Biochemist: The site on this BrnT family toxin from Alphaproteobacteria is largely nonpolar, with strands running beside helices. How does a nanobody cover those side chains while also satisfying the polar backbone?

The target sequence: MFEWDEKKNRSCKEERGFDFSIVHDFDFATAVIFADDRKDYGEIRYKAYNMIAGVLYNVVFTLRGQNLRIISIRRVHEKEGKRYGF

The starting nanobody, numbered sequentially rather than by an antibody scheme: QVQLQESGGGLVQAGGSLRLSCAASEHTDSILLVGWFRQAPGKEREFVAAINVLFSKTYYADSVKGRFTISRDNAKRTQYLQMSSLKPEDTAVYYCAAAERSRLPYSEEEYDYWGQGTQVTVSS

Here is the predicted structure of the unmutated complex.
Amino acid sequence: MFEWDEKKNRSCKEERGFDFSIVHDFDFATAVIFADDRKDYGEIRYKAYNMIAGVLYNVVFTLRGQNLRIISIRRVHEKEGKRYGF
Amino acid sequence: QVQLQESGGGLVQAGGSLRLSCAASEHTDSILLVGWFRQAPGKEREFVAAINVLFSKTYYADSVKGRFTISRDNAKRTQYLQMSSLKPEDTAVYYCAAAERSRLPYSEEEYDYWGQGTQVTVSS
């Protein structure tokens, strides 16, 4: 159900200490979700906020048929989290 | 600008069923939460049901759980409220609503767009 660019996945691991597979623990159904206003001609990007084990993450993704294509994942600082009710 | 139009309201005997529909007048990919509220005469408008557009997570008021089912056809941008085992207490004007985010489904302040309402009357 998930797909991603392996170069971005490796970069995430190297820079942030986790790779995109953490998304398997992310609950999209209860996440706070927004459409990203900047369209990339052809696909809408979404950003989702939710907790994994007490840590808040931002997941940017698109829809590809029945798959979620993961664009980026990052931890979210406390100040930003409060804007979205965390 | 999104405009919502309800249909399917009417008069039904207690124990009966109705299906409400709500269609959007325009296509917008920014709608992420849709729902139904109702208002009985002399009462405040109250939450009934909602559904998350992307992941189909559903939410129900306790008073309607097990009797009402919300669903959505994303291709048609239409949500439905299947109402079963209707009671006189379900008599109200039913409003559909939509929001450009998926966050607080129970709170009417989170919804950006509202329909004009459709009357449902349940006789004993």

Structural biologist: We can examine that trial by trial. Every structure and binding outcome here is a computer prediction, not a measurement.

Biochemist: Take D29W+L32W+S102E. In the binder's CDR1, Asp29 rests on target Ile44, and Leu32 on Ile33, Phe34 and Tyr46. Its CDR3 Ser102 makes a backbone-to-backbone hydrogen bond with Ile33.

Structural biologist: Predicted binding is greatly reduced, and no reliable pose emerges. The tryptophans may crowd the interface, but no single change can be blamed.

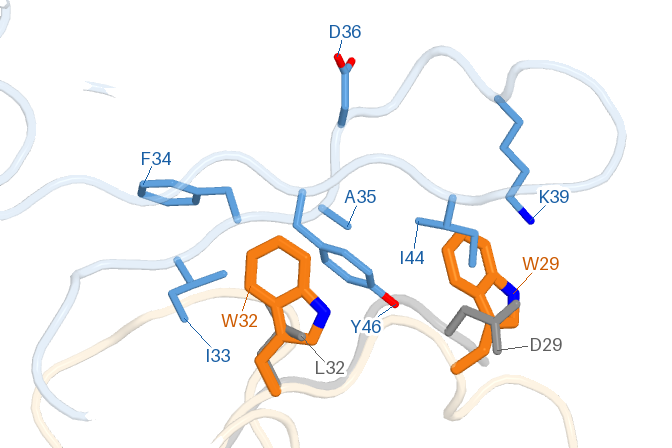
L32W and D29W overlaid on the earlier pose near target Ile33, Phe34, Ile44 and Tyr46, with old side chains gray, new ones orange and target residues blue. Dashes in these pictures mark polar contacts in a single prediction; some don't hold up in repeat predictions, and the text doesn't count them.

Biochemist: What about F55D? This CDR2 phenylalanine nestles among the target's Phe28, Ala29, Ile33, Phe61 and Leu68.

Structural biologist: Predicted binding is sharply reduced, with no dependable placement. Aspartate probably cannot fill that hydrophobic pocket, and burying its charge would be costly.

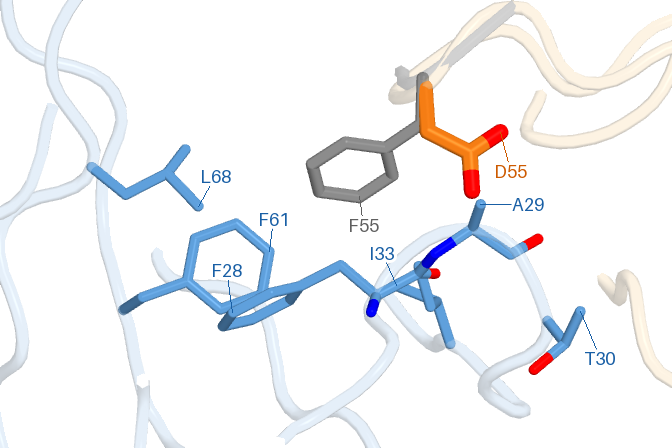
F55D overlaid on the earlier pose near target Phe28, Ile33, Phe61 and Leu68.

Biochemist: Next door, binder Leu54 leans on target Tyr46 and Phe61. What does L54P do?

Structural biologist: It leaves predicted binding much reduced and the pose uncertain. Proline likely reaches less of the aromatic pair and may distort the loop carrying Phe55.

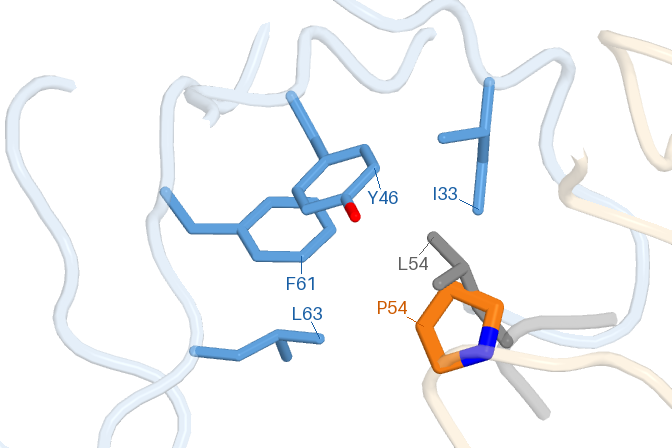
L54P beside target Tyr46 and Phe61.

Biochemist: Consider D29S+N52T+R103H. Binder Asp29 meets target Ile44, Asn52 in CDR2 grazes Ala29 and Ile33, and Arg103 in CDR3 lies against Val32.

Structural biologist: Predicted binding is improved, so this becomes the parent sequence. Ser29 keeps Ile44, and Thr52 has no consistent contact. His103 retains Val32, adds target Tyr84 and hydrogen-bonds to its backbone, while Ser102 gains a bond to the backbone of Ile33. The new bonds plausibly help, though the changes share the credit.

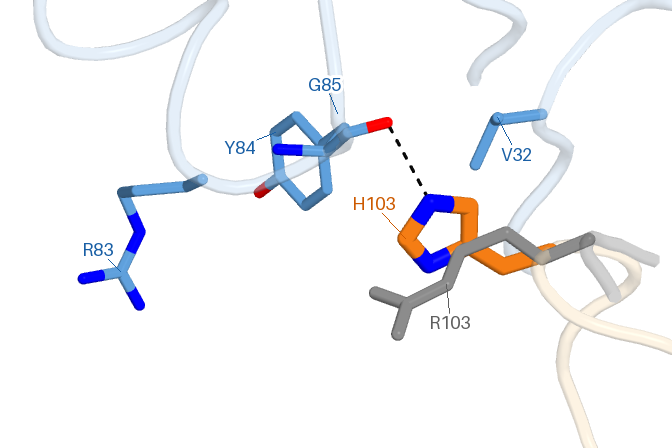
R103H near target Val32 and Tyr84.

Biochemist: And R101I, where the CDR3 arginine sits against target Phe34?

Structural biologist: Predicted binding is improved, and the change joins the parent sequence. Ile101 stays on Phe34, although Ser102 loses its newly gained bond. A compact, uncharged side chain probably suits that aromatic surface better.

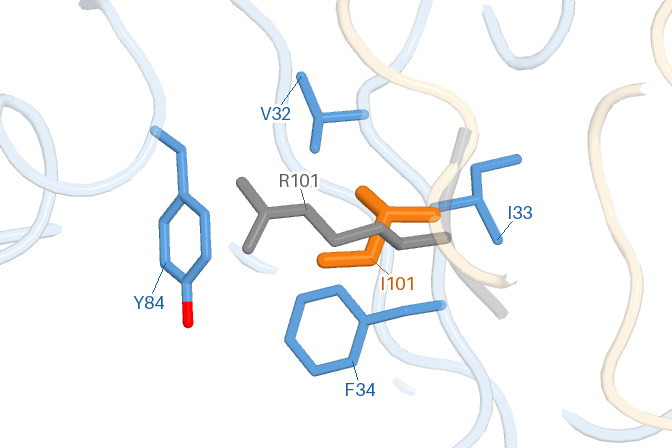
R101I beside target Val32 and Phe34.

Biochemist: Binder His103 touches target Val32 and Tyr84 and bonds to the latter's backbone. What happens with H103L?

Structural biologist: Predicted binding is greatly reduced, even though Ser102 recovers its extra bond. Leu103 holds only Val32. Its side chain cannot hydrogen-bond, and losing Tyr84 is the likely cost.

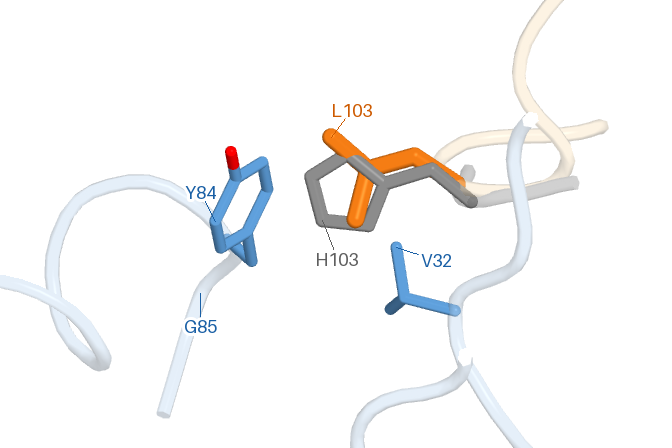
H103L near target Val32 and Tyr84.

Biochemist: How does F55V+S102V+H103L fare? Binder Phe55 occupies the pocket, Ser102 pairs with target Ile33, and His103 engages Val32 and Tyr84.

Structural biologist: Predicted binding is heavily reduced, without a trustworthy pose. H103L is damaging alone, so this says little about either valine.

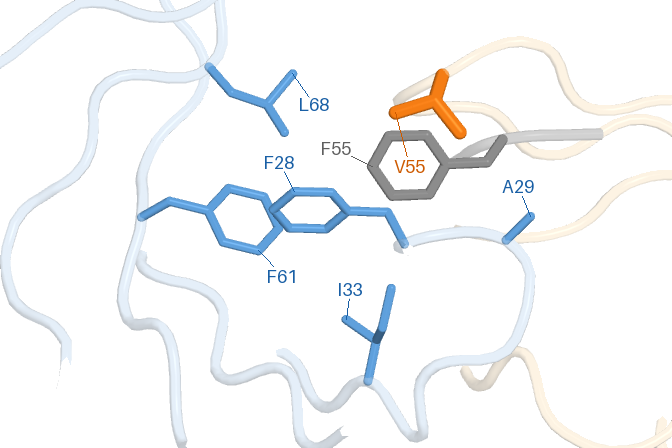
F55V amid target Phe28, Ile33, Phe61 and Leu68.

Biochemist: Then F55V by itself, replacing the ring that contacts target Phe28, Ala29, Ile33, Phe61 and Leu68?

Structural biologist: Again, predicted binding is greatly reduced. Val55 reaches only Phe28 and Ala29. Together with the aspartate result, this suggests the pocket needs bulk as well as hydrophobicity.

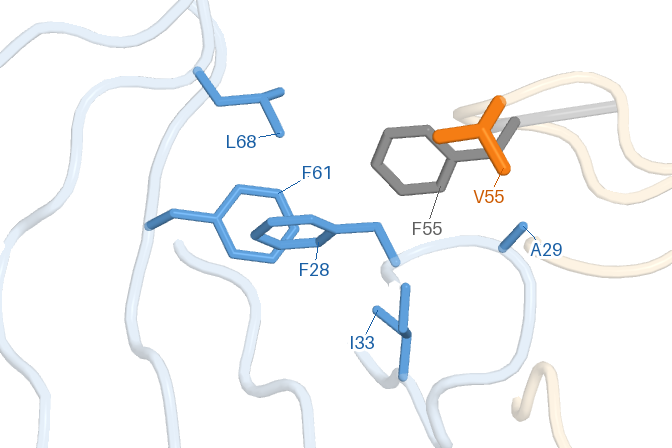
F55V with target Phe28, Ala29, Ile33, Phe61 and Leu68.

Biochemist: Binder Ser29 rests on target Ile44. What about S29N?

Structural biologist: Predicted binding is essentially unchanged, so serine stays. Asparagine makes the same contact, and either small polar residue seems adequate.

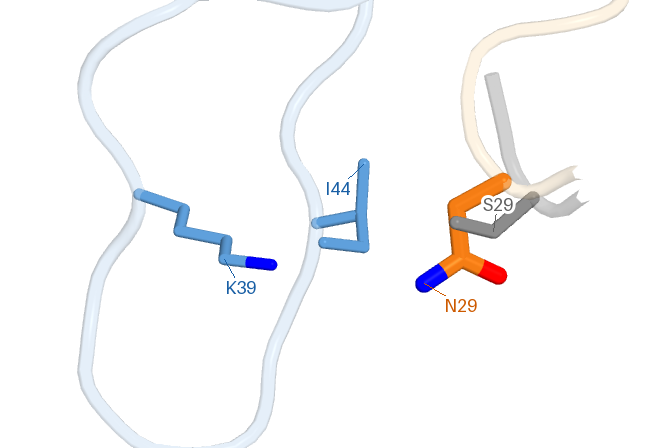
S29N near target Lys39 and Ile44.

Biochemist: Now S102T, at the binder serine whose backbone pairs with target Ile33?

Structural biologist: Predicted binding is improved, and the parent sequence takes the threonine. It preserves the pairing and adds hydrogen bonds to the backbone of target Ala31 and Ile33, while binder Ile101 now reaches Tyr84. Threonine's branching may hold its hydroxyl in a useful orientation.

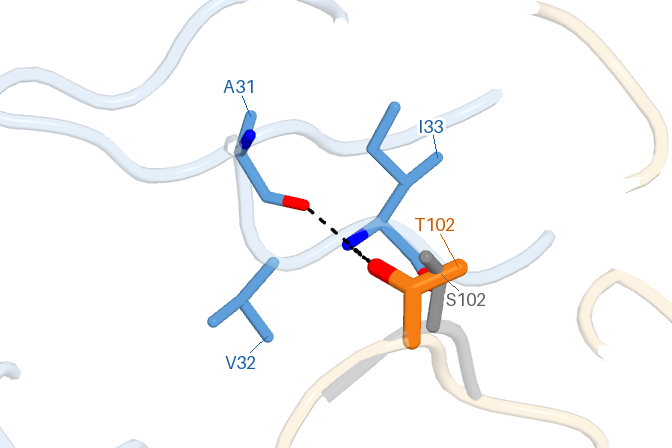
S102T alongside target Ala31, Val32 and Ile33.

Biochemist: In CDR1, Ser30 only brushes target Ala35. Does S30N matter?

Structural biologist: It leaves predicted binding about unchanged and is not kept. Asn30 skims Ala35 and Asp37, probably too lightly to contribute.

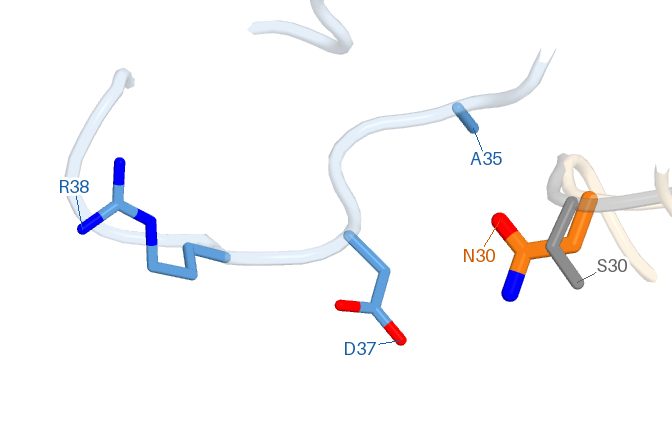
S30N near target Ala35 and Asp37.

Biochemist: What of L32N, where the binder's leucine covers target Ile33, Phe34 and Tyr46?

Structural biologist: Predicted binding is reduced. Asn32 makes only glancing contact with those residues and Ala35. It is similar in size, but its polar amide likely suits this greasy patch poorly.

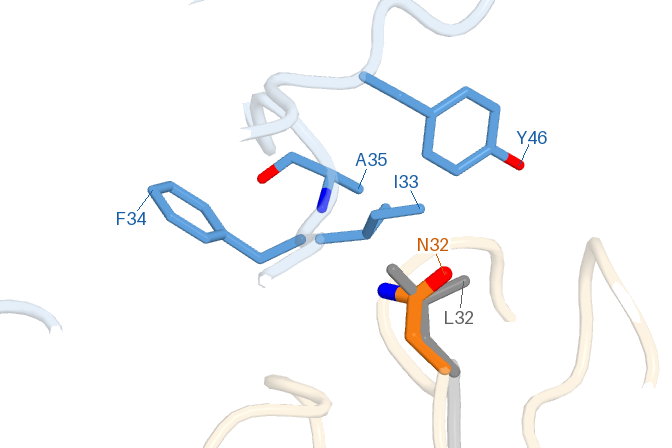
L32N facing target Ile33, Phe34 and Tyr46.

Biochemist: Glu100 in CDR3 lightly touches target Ile33, Phe34 and Ala35. And with E100M?

Structural biologist: Predicted binding is effectively unchanged, so glutamate remains. Methionine is just as peripheral, apparently too distant for its hydrophobicity to help.

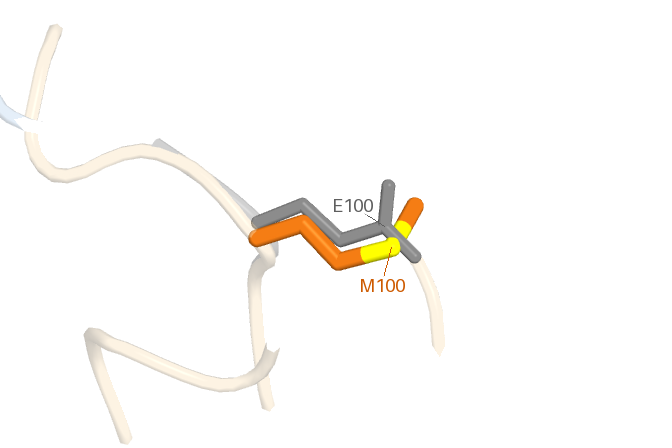
E100M, with no target residue close enough to be drawn.

Biochemist: Take L54P+E100D+I101D. Binder Leu54 contacts target Tyr46 and Phe61, Glu100 grazes Ile33 through Ala35, and Ile101 lies on Val32, Phe34 and Tyr84.

Structural biologist: Predicted binding is drastically reduced, and the complex has no convincing arrangement. L54P alone has that effect earlier, so the aspartates cannot be judged separately.

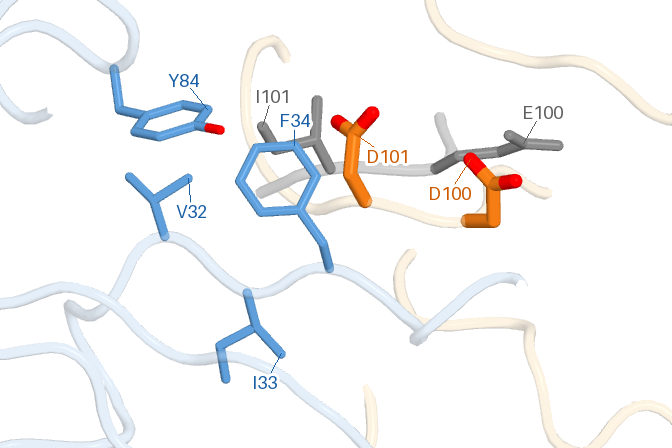
I101D and E100D near target Val32, Ile33, Phe34 and Tyr84.

Biochemist: In the parent sequence, CDR2 Lys57 just skirts target Ala29 and Thr30. What does K57Y give?

Structural biologist: Predicted binding is reduced. Yet Tyr57 settles against Phe28 and Ala29, and binder Tyr59 gains a hydrogen bond to the backbone of Ala29. The contacts do not explain the loss.

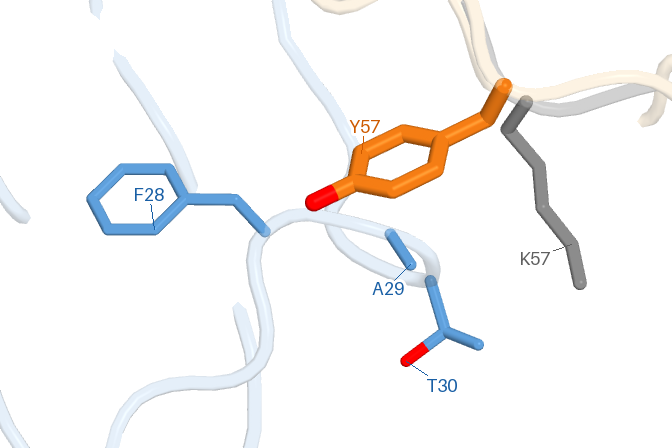
K57Y near target Phe28, Ala29 and Thr30.

Biochemist: And K57L, at that same lysine beside target Ala29 and Thr30?

Structural biologist: Here predicted binding is greatly reduced, although Leu57 sits against Ala29. Both replacements remove a charge and add hydrophobic surface, so this edge may prefer a flexible, solvated residue, but that is only an inference.

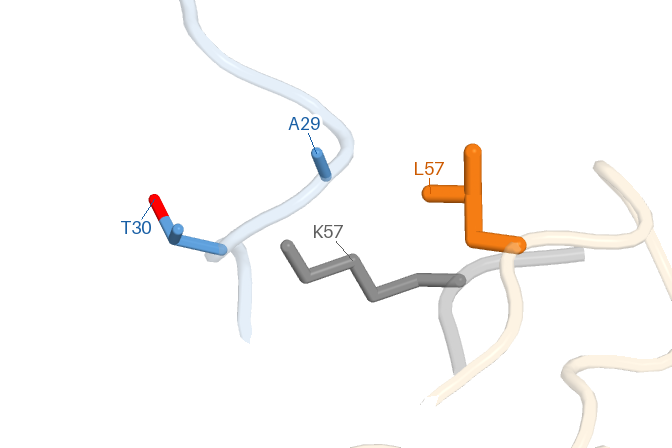
K57L near target Ala29 and Thr30.

Biochemist: Which design comes out best overall?

Structural biologist: The one carrying D29S+N52T+R101I+S102T+R103H. Its predicted binding is greatly improved over the start, and its interface is modelled with confidence.

Its sequence: QVQLQESGGGLVQAGGSLRLSCAASEHTSSILLVGWFRQAPGKEREFVAAITVLFSKTYYADSVKGRFTISRDNAKRTQYLQMSSLKPEDTAVYYCAAAEITHLPYSEEEYDYWGQGTQVTVSS

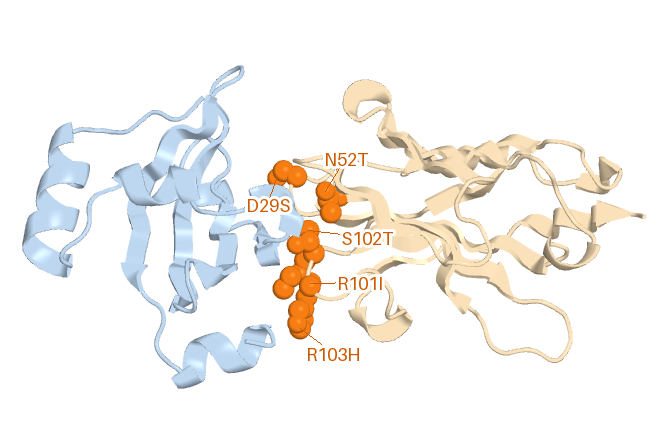
The whole final complex, with the target pale blue, the binder pale orange and side chains that differ from the start as orange spheres.

Biochemist: So what does this target want from a binder?

Structural biologist: The predictions favor a hydrophobic core bordered by hydrogen bonds to the target's backbone. Binder position 55 needs a large nonpolar side chain, here phenylalanine, to fill the pocket. Leucines at 32 and 54 flank target Tyr46, and isoleucine at 101 covers Phe34. Threonine at 102 bonds to Ala31 and Ile33, and histidine at 103 both touches Tyr84 and bonds to it. Binder positions 29, 30 and 100 tolerate the single changes tried.

The predictions argue against shrinking or charging position 55, proline at 54, asparagine at 32, leucine at 103, and trading Lys57 for tyrosine or leucine.